The target is an Mss4-like protein from Spizellomyces: MAADLVPYTTVQETHIQLTNEANANAHDIHCPACKSLILKRGVATQVEHDASVNLPSYTSTTAPPFNWAVPTMMHFENIGFSHAVDGRRFLACADCEGGPVGYAGEGTFLIAGDRVRYGVGR

The starting design is a 65-residue minibinder: SLPEMEKAIKFLEAKAKEVKENGIAKVNRKQFEFIYRVLEEEKASGNPNKEKIDRIESLMREVFQ

Computed backbone of the complex, before any changes:
Amino acid sequence: MAADLVPYTTVQETHIQLTNEANANAHDIHCPACKSLILKRGVATQVEHDASVNLPSYTSTTAPPFNWAVPTMMHFENIGFSHAVDGRRFLACADCEGGPVGYAGEGTFLIAGDRVRYGVGR
Amino acid sequence: SLPEMEKAIKFLEAKAKEVKENGIAKVNRKQFEFIYRVLEEEKASGNPNKEKIDRIESLMREVFQ
Repeated sequence: MAADLVPYTTVQETHIQLTNEANANAHDIHCPACKSLILKRGVATQVEHDASVNLPSYTSTTAPPFNWAVPTMMHFENIGFSHAVDGRRFLACADCEGGPVGYAGEGTFLIAGDRVRYGVGR
Repeated sequence: SLPEMEKAIKFLEAKAKEVKENGIAKVNRKQFEFIYRVLEEEKASGNPNKEKIDRIESLMREVFQ
């Protein structure tokens, strides 16, 4: 069965569980625009978002409700790194440059939980 | 191996230039795996080239961290 790529709003509305027993992502994580795979299931952990950090977009600047922490950049299937601004880099989809989907800094790599699609049913 | 270490250095130098010129440095998992494999193999070798190891790690910090 092909996986559905569901947005975070659908996750909230249908109470889809995003973490497994180890607090790792239970589903593959995809670019919201071009649907390219960013992270396979099981590689990132759910963490609280630092409320002082806002991620820009063309339509709004929002604080994600949580992030996926990626322990090494080797786990990214595809990713783009911006230049550093104030010690942080924005992360974007490498295939379409869609983003920002997250940020990196001081050895951390964080994907915003509401800026991706989830491959439910995989 | 030294040829693979030099290839990793040239790749990372190109990524440092890519972010400066294009605003974003794009990397995929196979490229990350190559860099980490080359580092692990060199560090485990009988005569690790510390200068090249240090250069690769410094470039990774410059581009990704």

The binder's strand pairs with a target strand through backbone hydrogen bonds, A25 to F81 and V27 to I79. On one side, binder F32, Y36 and F64 meet a hydrophobic patch formed by target M73, M74, I79 and F81. Binder K26 and R29 form salt bridges with target E97 and E77, and the end of the binder's third helix lies against target R89.

All structures and effects here come from computation, and none has been measured. Each mutant is compared with the template, the best design so far, which begins as the starting design.

What happens with A to M at position 25 and V to Y at position 27? The mutant is predicted to bind far worse, and no reliable complex emerges. Both positions pair with the target's strand, so larger side chains may crowd it, though either mutation could be responsible.

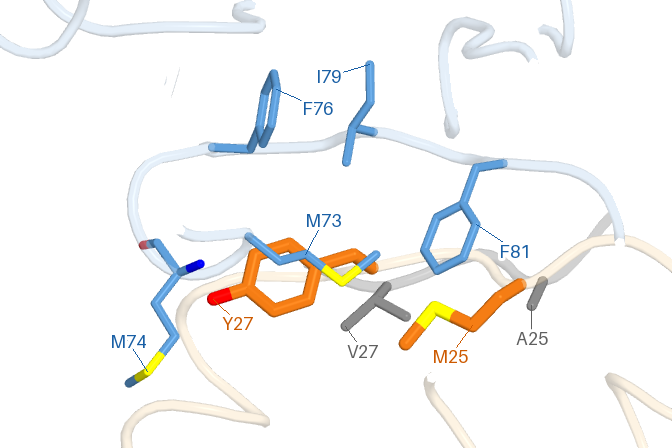
A25M and V27Y near target M73, I79 and F81, with old side chains in gray, new ones in orange and target residues in blue. Dashes in these pictures mark polar contacts in a single prediction; a bond that most other predictions lack is treated as absent in the text.

How does F to Y at position 64 fare? The predicted effect is strongly negative. F64, in the third helix, rests against target M73 and F81, whereas the mutant cannot be placed with confidence. Tyrosine adds only a hydroxyl, which suggests that this hydrophobic spot lacks room or a partner for it.

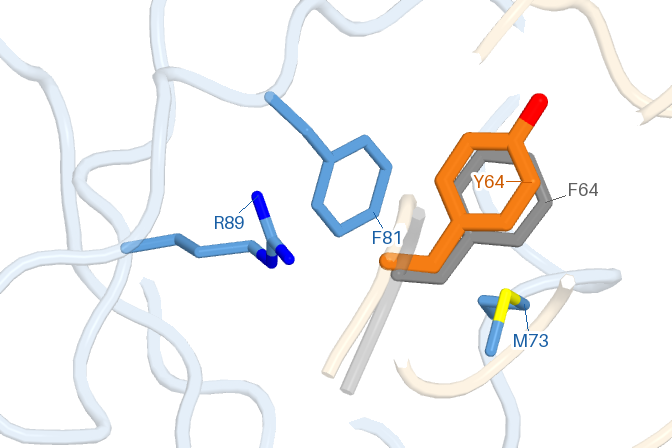
F64Y beside target M73, F81 and R89.

What does V to E at position 19 do? It is predicted to be harmful. V19, in the first helix, touches target S82 and H83. Glutamate keeps those contacts and adds a hydrogen bond to the H83 backbone and a salt bridge with target R89. The contacts do not explain the loss, although stripping water from a charged group may cost more than these bonds repay.

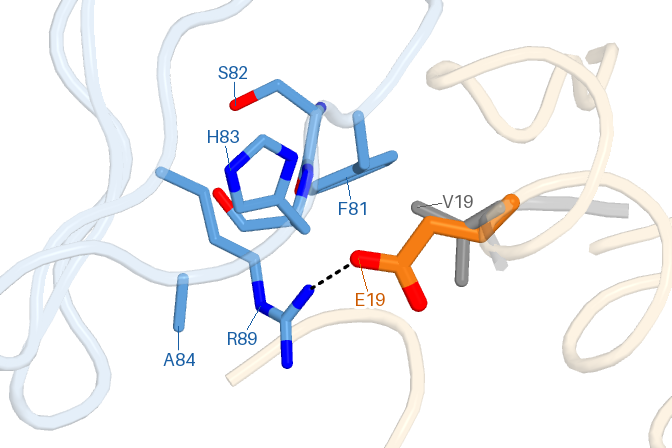
V19E with target S82, H83 and R89.

What about A to L at position 25? This mutant is predicted to bind much more weakly, with no dependable pose. Alanine pairs with target F81 through its backbone, and leucine could in principle do the same. The likely problem is bulk, at the interface or within the binder's own fold.

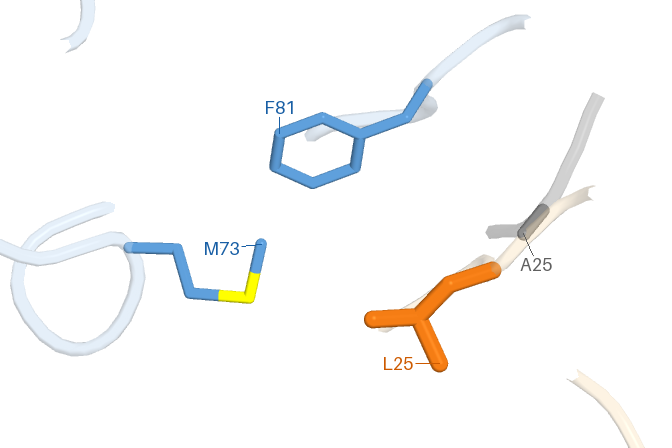
A25L near target M73 and F81.

What follows from I to R at position 24 with F to R at position 64? The pair is predicted to be very harmful. I24, in the loop before the strand, covers target G80 and F81, while F64 meets the hydrophobic patch. Long, charged side chains plausibly suit these surfaces poorly, but the model is too uncertain to show new contacts.

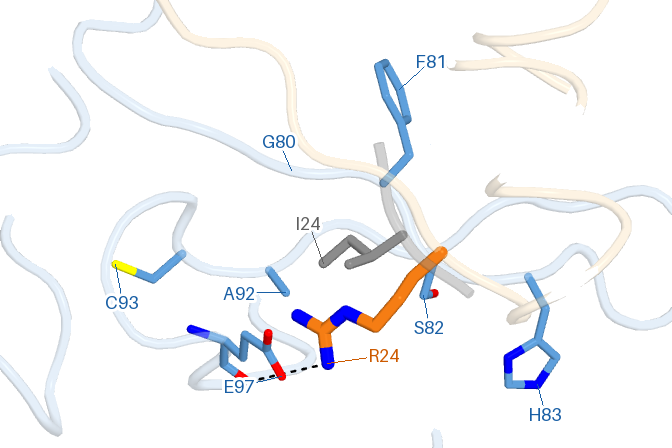
I24R with target G80, F81, S82 and A92.

How does the binder respond to K to H at position 26 and R to L at position 29? It is predicted to bind far worse, and its placement becomes unclear. K26 in the strand and R29 in the second helix supply the salt bridges to target E97 and E77. Leucine is uncharged and histidine mostly so, making the loss of those attractions a reasonable explanation.

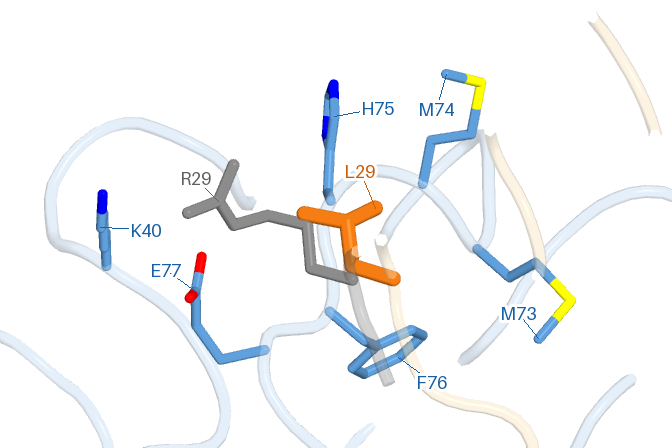
R29L near target M74, F76 and E77.

What is the effect of M to A at position 60 and R to Q at position 61? The predicted effect is strongly negative, with no convincing complex. These third-helix residues only graze target M73 and R89, respectively, so their contacts explain little. The mutations may instead disturb the binder's own structure.

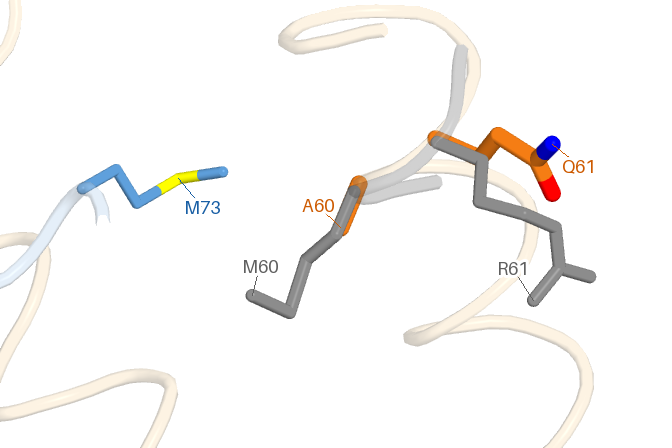
M60A and R61Q near target M73.

What comes of V to I at position 63? It is predicted to be harmless but brings no gain, so the template stays. Both residues hydrogen-bond to target R89 through the backbone, a contact that an extra methyl group leaves intact.

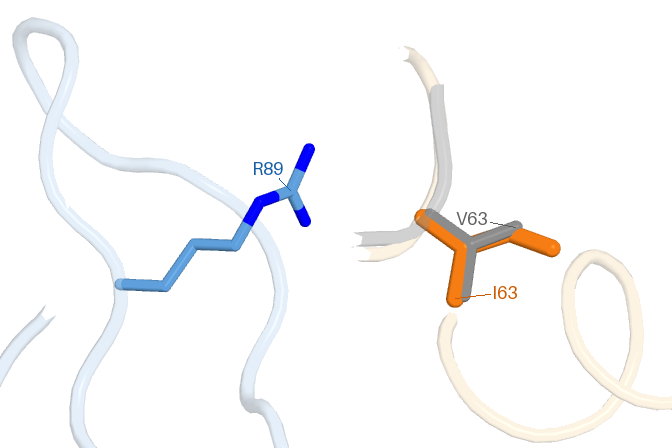
V63I beside target R89.

What if V to N at position 27 is combined with E to R at position 62? The mutant is predicted to bind much worse and has no trustworthy pose. V27 pairs with target I79, and the E62 backbone bonds to target R89. Asparagine brings a polar group near the hydrophobic patch, while arginine puts a positive charge near R89. Either could do the damage.

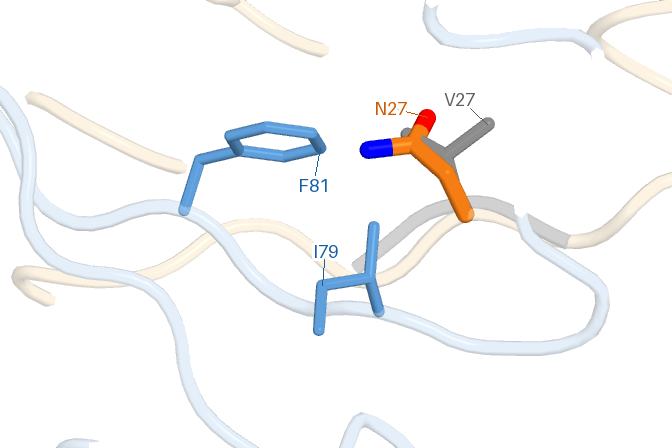
V27N near target I79 and F81.

How does A to S at position 25 turn out? The predicted effect is negative, though milder than with leucine. The backbone bond to target F81 survives, so the contacts reveal no cause. Taken with the earlier mutants, this suggests that the position prefers a side chain both small and nonpolar.

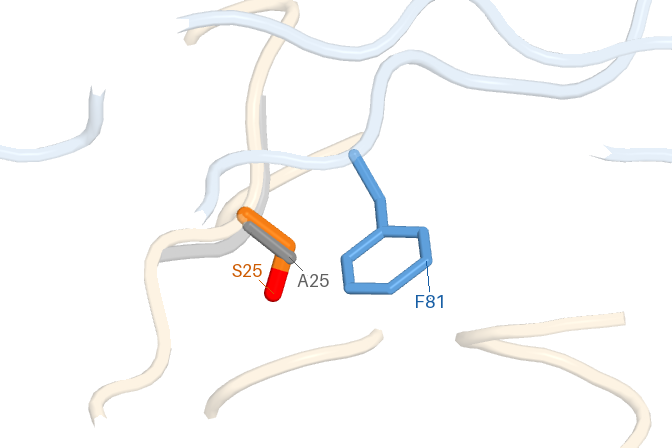
A25S beside target F81.

What changes with V to Q at position 19? The mutant is predicted to bind better and becomes the template. Glutamine keeps valine's contacts with target S82 and H83 and adds hydrogen bonds to the backbone of target F81 and S82. It resembles glutamate in size, but its neutral amide can donate hydrogen bonds, which may explain their opposite outcomes.

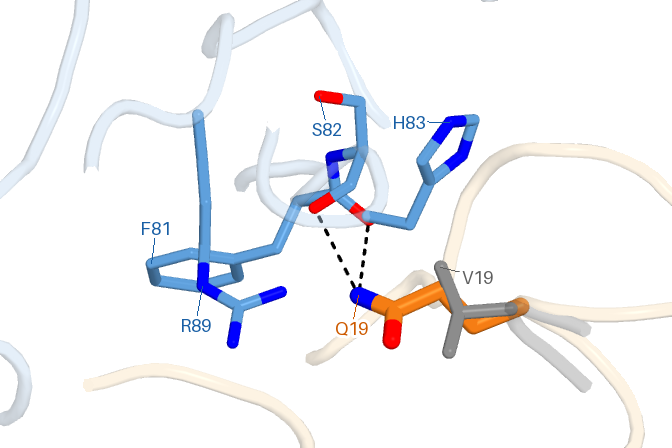
V19Q with target F81, S82 and H83.

On this template, what do V to L at position 27 and F to I at position 32 do? Together they are predicted to be helpful, and both are carried forward. L27 keeps the strand pairing with target I79 and now touches F81. In the second helix, I32 retains target M73 and M74, gives up I79 and F81, and reaches F76.

Binder R29 also gains hydrogen bonds to the backbone of target M74 and F76 and is no longer close to the like charge of target K40. One side chain growing as the other shrinks may improve the fit, but neither mutation can be credited alone.

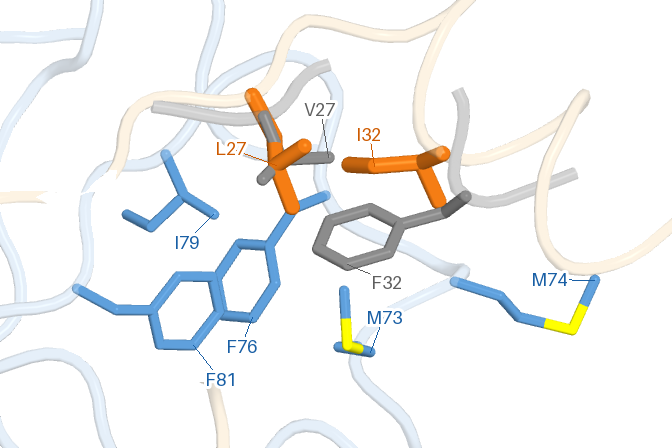
V27L and F32I against target M73, M74, F76, I79 and F81.

What results from I to M at position 24 with Q to R at position 65? The predicted effect is neutral, and the template is unchanged. Methionine extends the contact with target G80 and F81 to S82 and A92, and binder Q19 and K26 gain hydrogen bonds. At the binder's tip, however, arginine loses the backbone bond that Q65 makes to target R89 and only brushes F109, which Q65 rests against. Gains and losses may cancel.

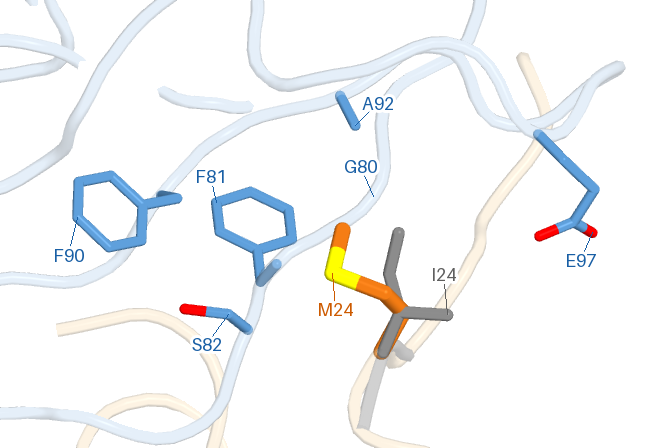
I24M with target G80, F81, S82 and A92.

How do K to L at position 26 and R to F at position 29 fare? The mutant is predicted to bind far more weakly, and no clear binding arrangement is found. Hydrophobic side chains cannot replace the salt bridges to target E97 and E77, or the bonds from the R29 side chain to the target's backbone. Losing these polar links is the likely cause.

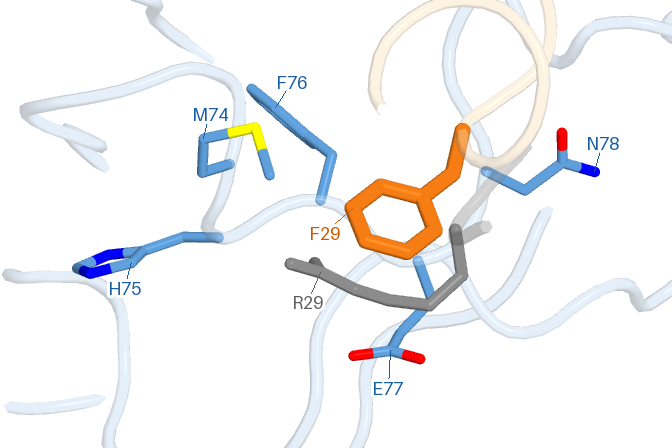
R29F near target M74, F76 and E77.

What about R to V at position 29 with F to I at position 64? The predicted effect is strongly negative, and the pose is unreliable. Valine removes arginine's polar contacts around target E77, while isoleucine replaces the flat ring lying against target M73 and F81. The two effects cannot be separated.

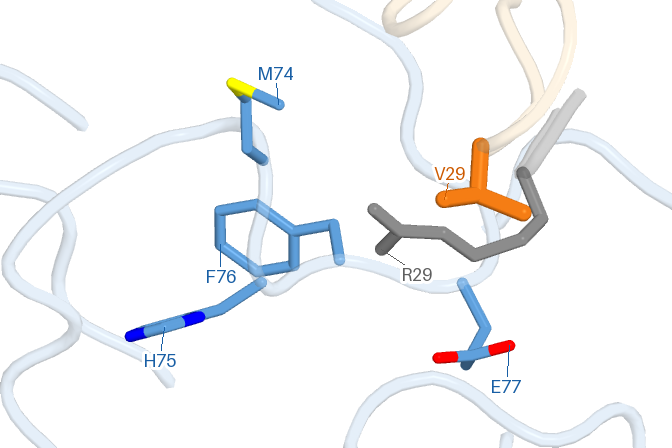
R29V near target M74, F76 and E77.

What happens with I to Y at position 24 and V to T at position 63? This mutant is predicted to bind more tightly and becomes the template. Tyrosine keeps target G80 and F81 and spreads onto S82, F90 and A92, while threonine preserves the backbone bond to target R89. Binder K26 gains a hydrogen bond to the target's C96 backbone, and binder L27 loses its contact with F81. The ring's wider coverage is a plausible source of the gain, though neither mutation is tested alone.

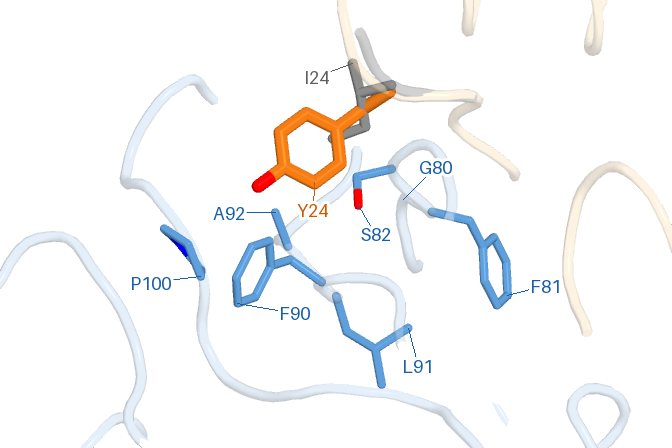
I24Y against target G80, F81, S82, F90 and A92.

What does I to G at position 32 do? It is predicted to be harmful, so the template stands. Isoleucine fills the space against target M73, M74 and F76, whereas glycine scarcely reaches M74. Binder L27 picks up target M73 and F81, but binder R29 loses its bonds to the M74 and F76 backbone. Glycine probably leaves a gap and may also loosen the helix.

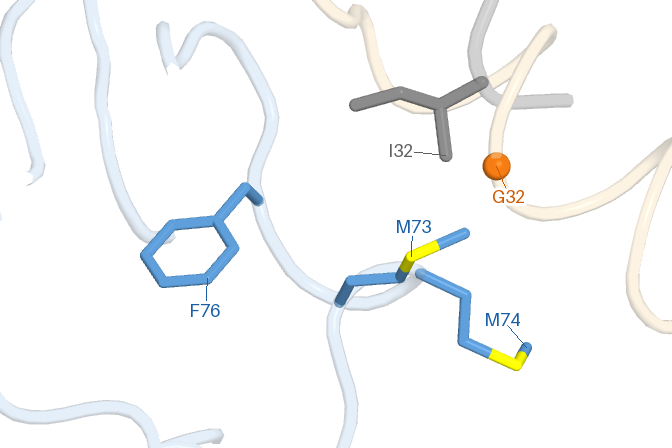
I32G near target M73, M74 and F76.

The best design carries Q19, Y24, L27, I32 and T63. It has a confidently modelled interface and is predicted to bind far better than the starting design: SLPEMEKAIKFLEAKAKEQKENGYAKLNRKQIEFIYRVLEEEKASGNPNKEKIDRIESLMRETFQ

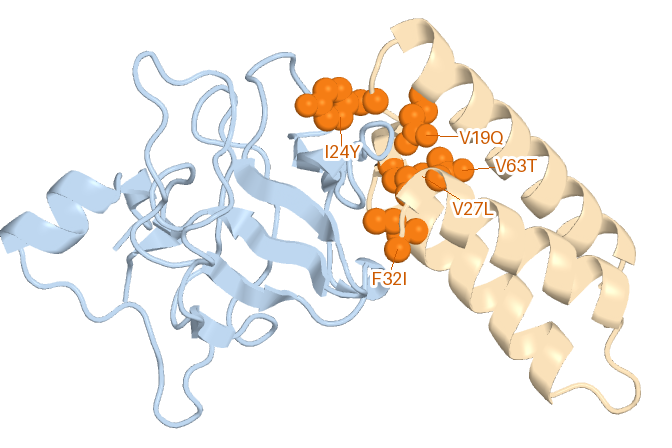
The final complex, with the target in pale blue, the binder in pale orange and side chains that differ from the start as orange spheres.

For this target, the predictions favor a binder strand paired with target I79 and F81, with small, nonpolar alanine at position 25. Around it they favor hydrophobic side chains: L27 together with I32, and F64 against target M73 and F81, in designs that retain the untested Y36. At the edge, neutral glutamine at position 19 bonds to the target's backbone, and tyrosine at position 24, introduced with T63, covers a broad surface.

The favored designs also keep K26 and R29 facing target E97 and E77, although these are only ever replaced in double mutants, and they keep the third helix's backbone bonded to target R89. The predictions argue against bulk or a hydroxyl at position 25, glutamate at 19, glycine at 32, tyrosine at 64, and shortening M60 and R61 together.